Engineer: The target is a winged helix-turn-helix domain-containing protein from Eubacteriales.

Target sequence: GRKIDFTNKEYDLLVYLAEHQGRVISREELLDRVWGYEYVGDCRTVDIHVRRVRKKLDEDKNSSIIETVFGVGYKLV

Starting antibody Fv, numbered sequentially along each chain: VH: EVQLQQSGAEVVRSGASVKLSCTASGFTITDVAIHWVKQRPEKGLEWIGWIEGKGRTLYVPKFQGKATMTADTSSNTAYLQLSSLTSEDTAVYYCNAFDIDEDTVYDYWGQGTLVTVSA VL: DIVMTQSQKFMSTSVGDRVSITCKASQNIRNNLAWYQQKPGQSPKLMIYSATSRFTGVPDRFTGSGSGTDFTLTISNMQSEDLADYFCQQYYSEPYTFGAGTKLELK

Here is the predicted structure of the unmutated complex.
């Protein structure tokens, strides 16, 4: 396949999800663990990074290695 | 100039369907999530869900089956279809692009489309 | 669902006043709160995001404060153009939900 250039945060996000494959990780946990506990940021930052990863993976609408779990967070499937 | 331009007001009969459009200029709709929001004067604002990428969607459960979000990347347009219309569907419907990141904060709203459902 | 409560539906005020609008979340939402302004016939306009950050172009007389469950939008030196409906919105978890709004009116 093609080489995919992830930013550092996109890569770190993907690695964290992969380390917990199958487990639903909240946006709060992703923010704290990927951006750091002292990061004064917004949970929407997680959402925009997931969207960027999905776009770089060129995923179809019905297929994604990252699942959005309504009201909870994200899971690597 | 960034804009979300929505289709014009609709008057439709109960039981029918309607398809609303939201065309982006100044950015590509596949780069953002397009949210849809319903507003009724007495009931306030209700978030319907979002559509992103190649058509991935997330719906609030009460809107599943009522609302269908699609997108056409060639026309840079998102769509909201409302089916089996009742008087409860009479509202202004907005499309919205809203994201917050370390370096990116934007909030763009379409002008709204009034849908009026007649008996 | 996270319920966003704005306890006052209407607030009477005068130009030059300091006005505070409150919003309470039914659970901890950290800083994932936006304040919107809406005037009749217009779409909502973002004023404050992340509970305390002013959006681009918003005058510094608008201040957001609070975290967790209790949030406040304060307008110092109220101007006539600030008369509008003000809504809080949480975006901590789906479904994203809005407060019912607080309408500022002249005395």
């Amino acid at each position: 396949g093609r080489k995919i250039d992830f930013t550092n945060k996109e890569y770190d996000l993907l690695v964290y999800l992969a380390e917990h494959q199958g487990r639903v990780i909240s946006r709060e946990e992703l923010l704290d663990r990927v951006w750091g506990y002292e990061y004064v940021g917004d949970c929407r930052t997680v959402d925009i990074h997931v969207r960027r990863v999905r776009k770089k993976l060129d995923e179809d609408k019905n297929s994604s290695i990252i699942e959005t779990v309504f009201g909870v967070g994200y899971k690597l499937v | 100039e960034v804009q979300l331009q929505q289709s014009g007001a609709e008057v439709v009969r109960s039981g029918a369907s309607v398809k609303l459009s939201c065309t982006a200029s100044g950015f590509t709709i596949t780069d953002v999530a397009i949210h849809w929001v319903k507003q009724r004067p007495e009931k306030g604002l209700e978030w319907i869900g979002w559509i992103e990428g190649k058509g991935r969607t997330l719906y609030v459960p009460k809107f599943q089956g009522k609302a269908t979000m699609t997108a056409d990347t060639s026309s840079n347009t998102a769509y909201l279809q409302l089916s089996s219309l009742t008087s409860e569907d009479t509202a202004v419907y907005y499309c919205n692009a809203f994201d917050i990141d370390e370096d990116t904060v934007y909030d763009y709203w379409g002008q709204g489309t009034l849908v009026t459902v007649s008996a | 669902d996270i319920v966003m409560t704005q306890s006052q539906k209407f607030m009477s005020t005068s130009v030059g006043d300091r006005v505070s609008i409150t919003c309470k979340a039914s659970q901890n939402i950290r800083n994932n709160l936006a304040w919107y302004q809406q005037k009749p016939g217009q779409s909502p306009k973002l004023m404050i995001y992340s509970a305390t950050s002013r959006f681009t172009g918003v005058p510094d007389r608008f201040t957001g404060s609070g975290s967790g469950t209790d949030f406040t939008l304060t307008i110092s030196n109220m101007q006539s153009e600030d008369l509008a409906d003000y809504f809080c919105q949480q975006y901590y978890s789906e479904p994203y939900t809005f407060g019912a709004g607080t309408k500022l009116e002249l005395k």

Analyst: All structures and binding changes here are computed predictions, not measurements.

Engineer: Estimate whether VH E52Y, L58T and E102I together improve, impair or maintain binding.

Analyst: They likely impair it severely. In the starting design, VH Glu52 forms salt bridges with target Arg51 and Arg54, VH Leu58 rests against target Thr68 and Phe70, and VH Glu102 hydrogen-bonds to target Trp35. The variant has no reliable predicted placement. Losing an acid beside the arginines is a plausible cause, but no swap is isolated.

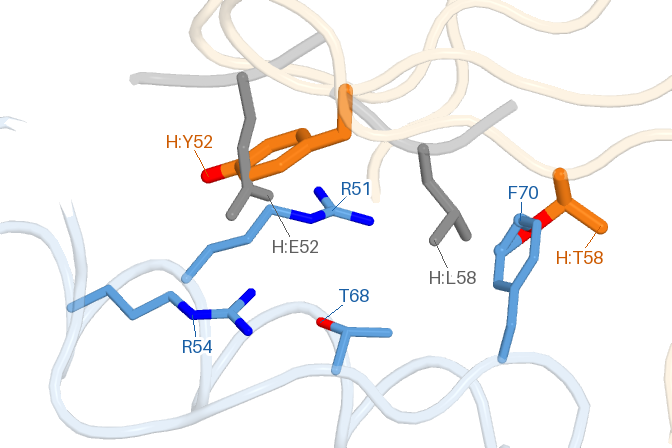
VH E52Y and L58T near target Arg51, Arg54, Thr68 and Phe70, with old side chains gray, new ones orange and target residues blue. These views use one predicted model apiece and draw its polar contacts as dashes; a bond that most other predictions lack is treated as absent in the text.

Engineer: What happens to binding if we go with VH E52W and Y106Q plus VL E94Y?

Analyst: Predicted binding gets much weaker, again without a trustworthy placement. VH Tyr106 only grazes target Arg51, whereas VL Glu94, in CDR-L3, pairs with target Arg27 and hydrogen-bonds to the Gly71 backbone. Both trials put an aromatic ring in place of VH Glu52, making that swap a suspect.

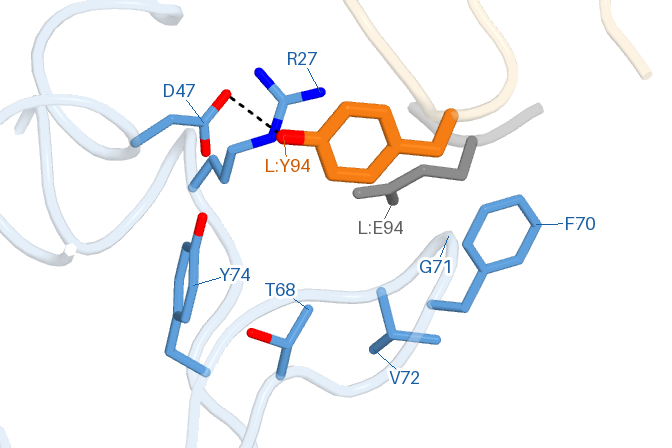
VL E94Y near target Arg27, Phe70 and Gly71.

Engineer: Assess whether VL S50D with Y92G damages binding.

Analyst: It does; predicted binding suffers. VL Ser50 hydrogen-bonds to target Asp42. Aspartate bonds to that residue's backbone but brings like charges together. At VL 92, glycine gives up tyrosine's hydrogen bond to target Glu28 and its contact with Cys43. Either could hurt.

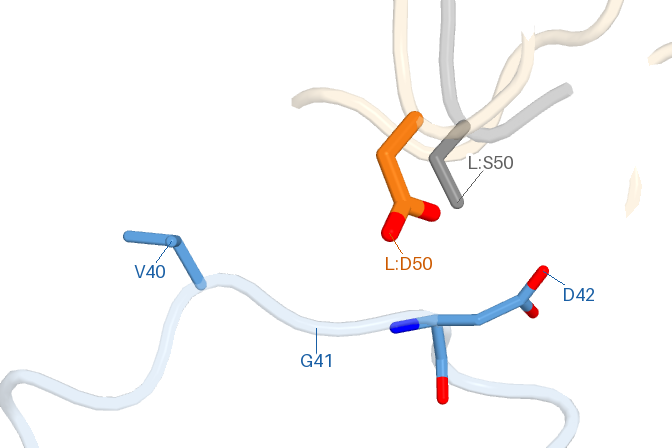
VL S50D beside target Val40, Gly41 and Asp42.

Engineer: What are VH D31E plus VL N31K and N32L likely to do to binding?

Analyst: Likely diminish it. The longer glutamate loses the salt bridge from VH Asp31 to target Lys55. VL Lys31 finds no stable partner, and VL Leu32 still touches target Cys43 but cannot make asparagine's hydrogen bond to its backbone.

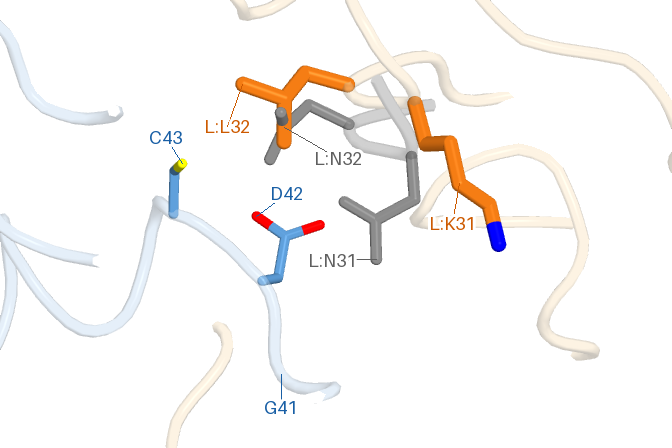
VL N31K and N32L near target Gly41, Asp42 and Cys43.

Engineer: Explain what VL E94Q does to binding.

Analyst: It greatly enhances predicted binding and gives us a new working design. Glutamine drops the salt bridge to target Arg27 but keeps the Phe70 contact and Gly71 backbone bond. Meanwhile, the VL Tyr91 backbone gains a hydrogen bond to Arg27. The neutral amide may let the loop settle more favorably.

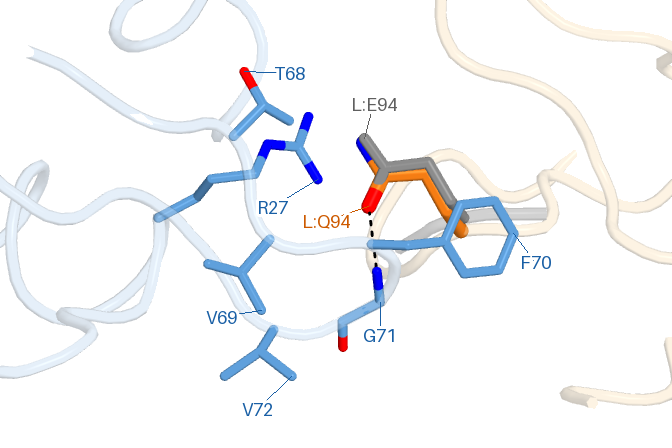
VL E94Q near target Arg27, Phe70 and Gly71.

Engineer: Does the VL S93T variant retain less affinity than the working design?

Analyst: No, it is predicted to retain about the same. Both residues carry a hydroxyl and hydrogen-bond to the target Gly71 backbone, so the extra methyl seems to add little. Serine stays.

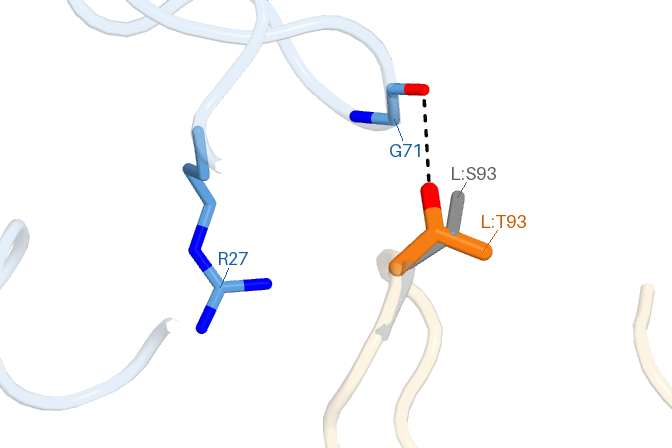
VL S93T near target Arg27 and Gly71.

Engineer: Estimate whether VH I100G with VL Y92K improves, impairs or maintains binding.

Analyst: It likely impairs it. VH Ile100, in CDR-H3, lies against target Arg44, which glycine hardly reaches. VL Lys92 trades tyrosine's hydrogen bond and packing with target Glu28 for a salt bridge, while VL Ser93 loses its bond to target Gly71. The new charge pair apparently cannot cover the losses.

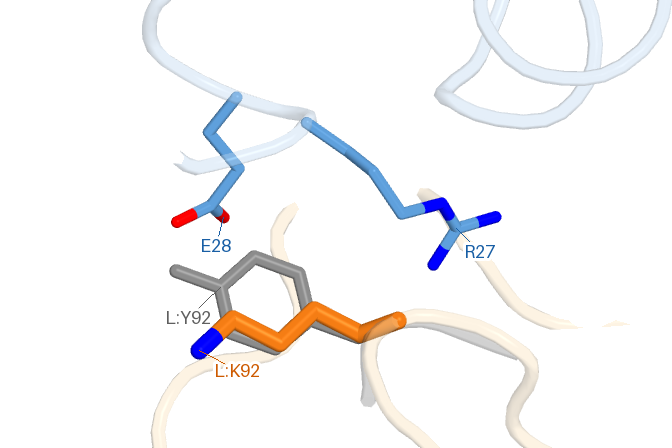
VL Y92K beside target Arg27 and Glu28.

Engineer: What happens if we go with VL S93T and Q94E?

Analyst: Predicted binding gets much weaker. The salt bridge to target Arg27 returns and both positions keep their Gly71 bonds, but VH Glu102 loses contact with target Trp35 and Tyr39. Since S93T alone is neutral, the likely cause is undoing E94Q.

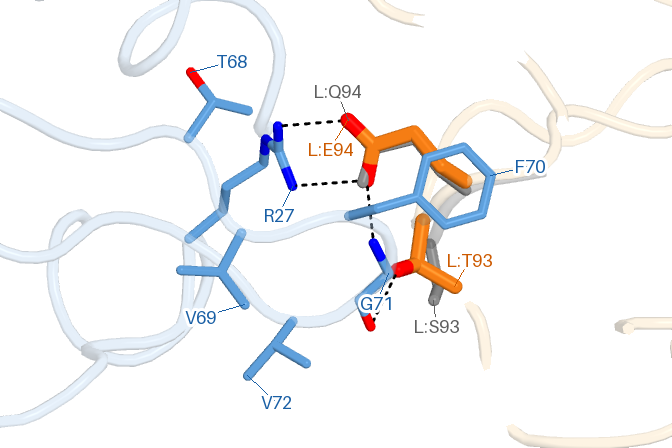
VL S93T and Q94E near target Arg27, Phe70 and Gly71.

Engineer: Assess whether VL Y91Q with S93T damages binding.

Analyst: It doesn't; predicted binding is stable. VL Gln91 keeps tyrosine's contacts with target Arg27 and Arg44 but loses those with Asp42, and VL Thr93 still bonds to target Gly71. The ring appears dispensable, though the working design stays as it is.

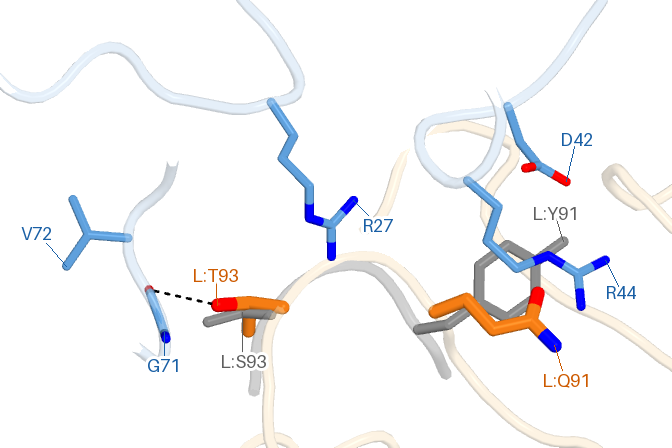
VL Y91Q and S93T near target Arg27, Asp42, Arg44 and Gly71.

Engineer: What's VH A33T likely to do to binding?

Analyst: Likely diminish it sharply. Either residue only brushes target Arg51, so direct contacts don't explain this. Elsewhere, VH Glu102 loses target Trp35 and Tyr39, and VL Asn31 loses its bond to the target Gly41 backbone. A branched side chain in CDR-H1 may displace neighboring loops.

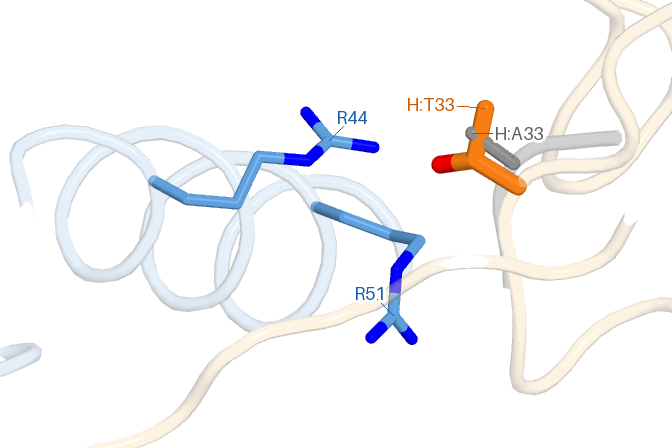
VH A33T near target Arg44 and Arg51.

Engineer: Explain what VH I100G plus VL Y91Q and Q94E do to binding.

Analyst: They enhance predicted binding, and all three enter the working design. VH Gly100 gives up the contact with target Arg44 and bonds to Arg52 through its backbone, while VH Asp99 takes over the Arg52 salt bridge from VH Asp101. VL Gln91 stays against target Arg44, and VL Glu94 regains Arg27.

Each swap has appeared in a neutral or weaker variant, so the combination seems to matter. Perhaps glycine's flexibility and the smaller residue at VL 91 let CDR-H3 rearrange.

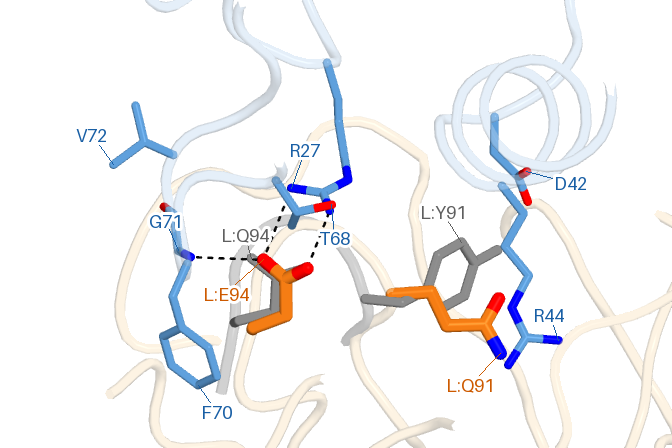
VL Y91Q and Q94E near target Arg27, Asp42, Arg44, Phe70 and Gly71.

Engineer: Does the variant with VH G55S and VL Y92K retain less affinity than the working design?

Analyst: No, it is predicted to hold more, and both swaps carry forward. VH Ser55 adds a hydrogen bond to target Asn62, where glycine offered almost no contact. Neighboring VH Arg56 meets target Asp58 and no longer crowds the like-charged Arg54. VL Lys92 lies against target Glu28 without tyrosine's hydrogen bond. The CDR-H2 changes look helpful, but the credit cannot be divided.

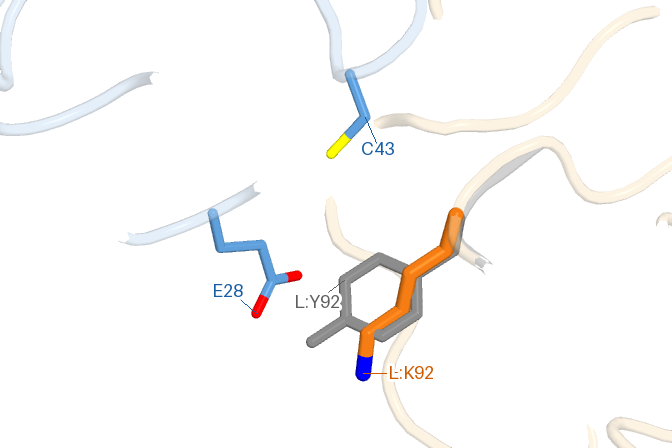
VL Y92K near target Glu28 and Cys43.

Engineer: Estimate whether VL N32Q improves, impairs or maintains binding.

Analyst: It likely maintains it. The longer amide loses the bond to the target Cys43 backbone but touches both Cys43 and Glu28. VL Asn31 loses its bonds to target Val40 and Gly41, while VL Tyr49 and VH Val105 gain contact with target Asp42. These changes seem to cancel, and asparagine stays.

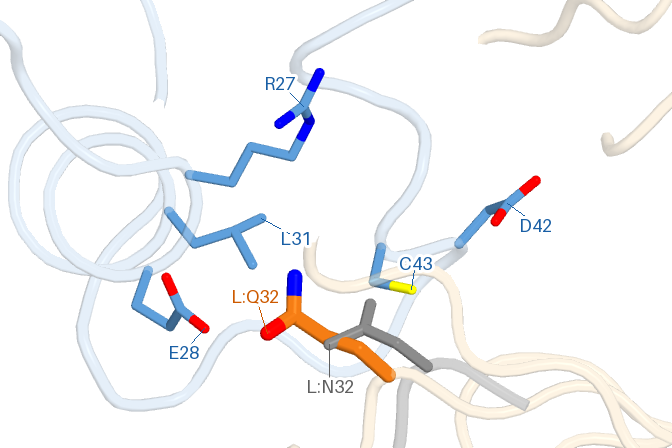
VL N32Q near target Glu28, Asp42 and Cys43.

Engineer: What happens if we go with VL R30K and Y49E?

Analyst: Nothing really; predicted binding is roughly unchanged. VL Lys30 keeps arginine's contact with target Glu28 but not its salt bridge to Asp32. In the framework, VL Tyr49 only skims target Asp42, and glutamate makes no lasting contact. The salt bridge appears expendable, but neither swap is kept.

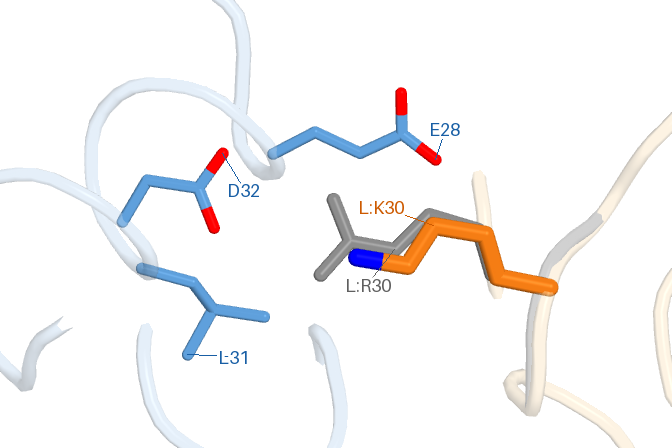
VL R30K near target Glu28, Leu31 and Asp32.

Engineer: Assess whether VH V32L plus VL S93V and E94P damage binding.

Analyst: They do; predicted binding suffers badly. VH 32 stays marginal to target Arg51, and VL 93 still touches target Gly71. VL Pro94 contacts target Arg27 and Phe70 but loses the salt bridge and the Gly71 backbone bond, and VL Tyr96 also loses its bond to Arg27. Proline may distort CDR-L3, though it isn't tested alone.

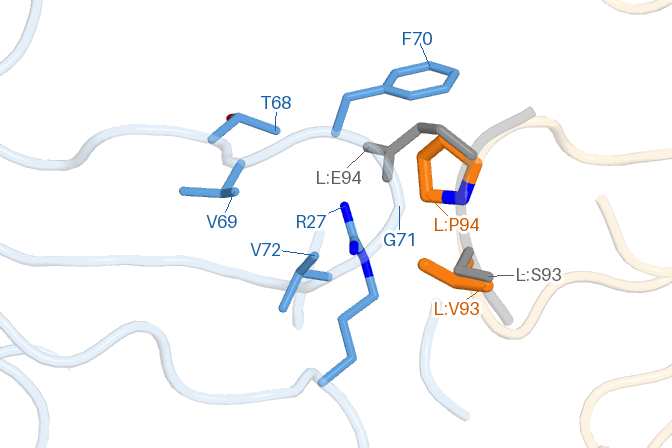
VL S93V and E94P near target Arg27, Phe70 and Gly71.

Engineer: What's VH E102D likely to do to binding?

Analyst: Likely nothing. In this working design, VH Glu102 only just reaches target Lys9, and the shorter aspartate has no consistent partner. There seems little to lose, and glutamate stays.

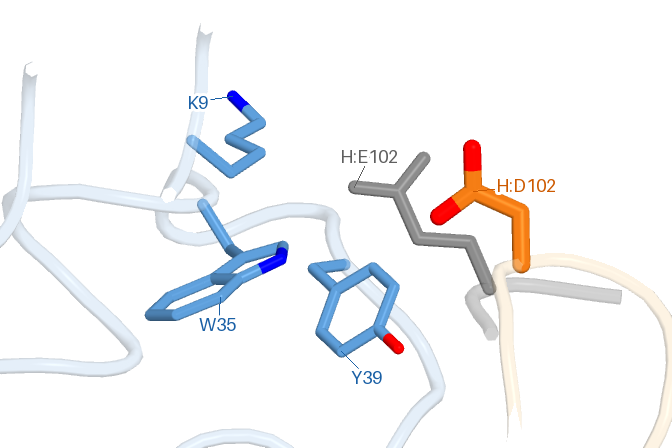
VH E102D near target Lys9, Trp35 and Tyr39.

Engineer: Explain what VL N32K does to binding.

Analyst: It impairs predicted binding. Lysine still touches target Cys43 but loses the backbone bond, and VL Asn31 loses its bonds to target Val40 and Gly41. Glutamine gives up the same bonds at no apparent cost, so they can't be the whole explanation. Lysine lacks glutamine's contact with target Glu28 and may carry its charge into the interface unpaired.

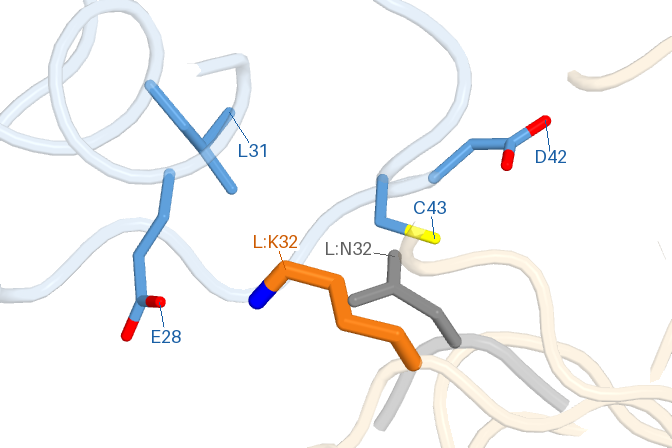
VL N32K near target Glu28, Asp42 and Cys43.

Engineer: Does the variant with VH S55A, L58H and Y59K retain less affinity than the working design?

Analyst: Yes, it is predicted to retain far less. VH Ala55 cannot make serine's bond to target Asn62, and VH Arg56 leaves target Asp58 and again approaches Arg54. VH His58 still touches target Thr68 and Phe70 but is more polar than leucine, while VH 59 remains peripheral to Phe70. Lost bonding, repulsion and a poorer hydrophobic match could all contribute.

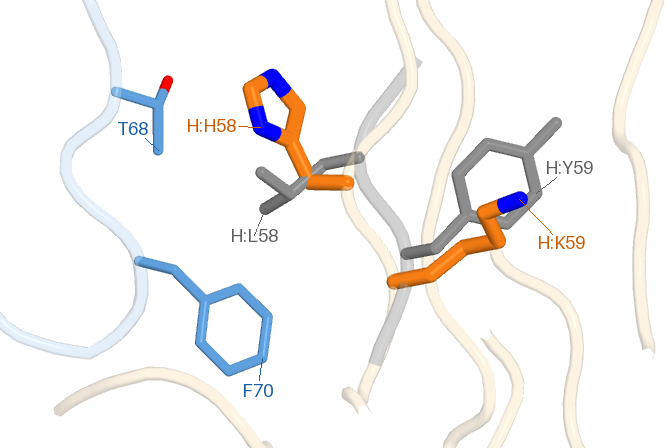
VH L58H and Y59K near target Thr68 and Phe70.

Engineer: Which design is best overall, and what does this target want?

Analyst: The best carries VH G55S and I100G with VL Y91Q and Y92K, and has glutamate back at VL 94. It is predicted to bind far better than the start, with a confidently modelled interface.

Final sequence: VH: EVQLQQSGAEVVRSGASVKLSCTASGFTITDVAIHWVKQRPEKGLEWIGWIEGKSRTLYVPKFQGKATMTADTSSNTAYLQLSSLTSEDTAVYYCNAFDGDEDTVYDYWGQGTLVTVSA VL: DIVMTQSQKFMSTSVGDRVSITCKASQNIRNNLAWYQQKPGQSPKLMIYSATSRFTGVPDRFTGSGSGTDFTLTISNMQSEDLADYFCQQQKSEPYTFGAGTKLELK

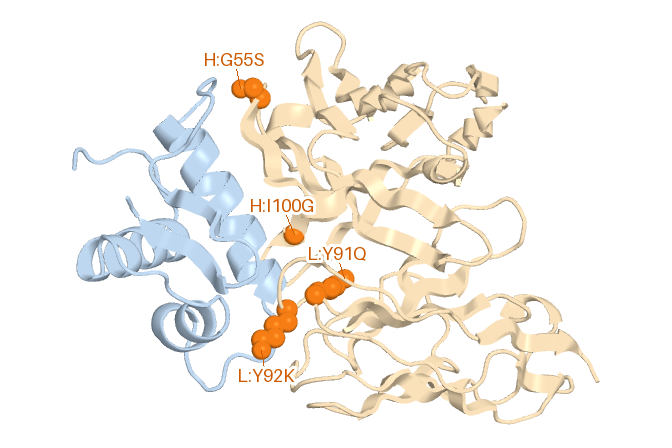
The final complex, with the target pale blue, the binder pale orange and side chains that differ from the start as orange spheres.

Analyst: The predictions favor acids facing the target's basic helix: VH Asp31 for Lys55, VH Glu52 for Arg54 and VH Asp99 for Arg52. They favor a hydrophobic patch of VH Leu58, Val60 and Pro61 with VL Pro95 around target Phe70. Small polar residues suit the target's loops, with VH Ser55 at Asn62, and VL Asn31, Asn32 and Ser50 along Val40 to Cys43.

VL 94 appears to need a hydrogen bond to the target Gly71 backbone, from glutamine or glutamate depending on the surrounding loops. VH Gly100 and VL Lys92 also depend on context, so they are best kept with their accompanying swaps.

The predictions argue against threonine at VH 33 and lysine at VL 32. Less certainly, because these come only in combinations, they disfavor aromatics at VH 52, polar residues at VH 58, an acid at VL 50 and proline at VL 94.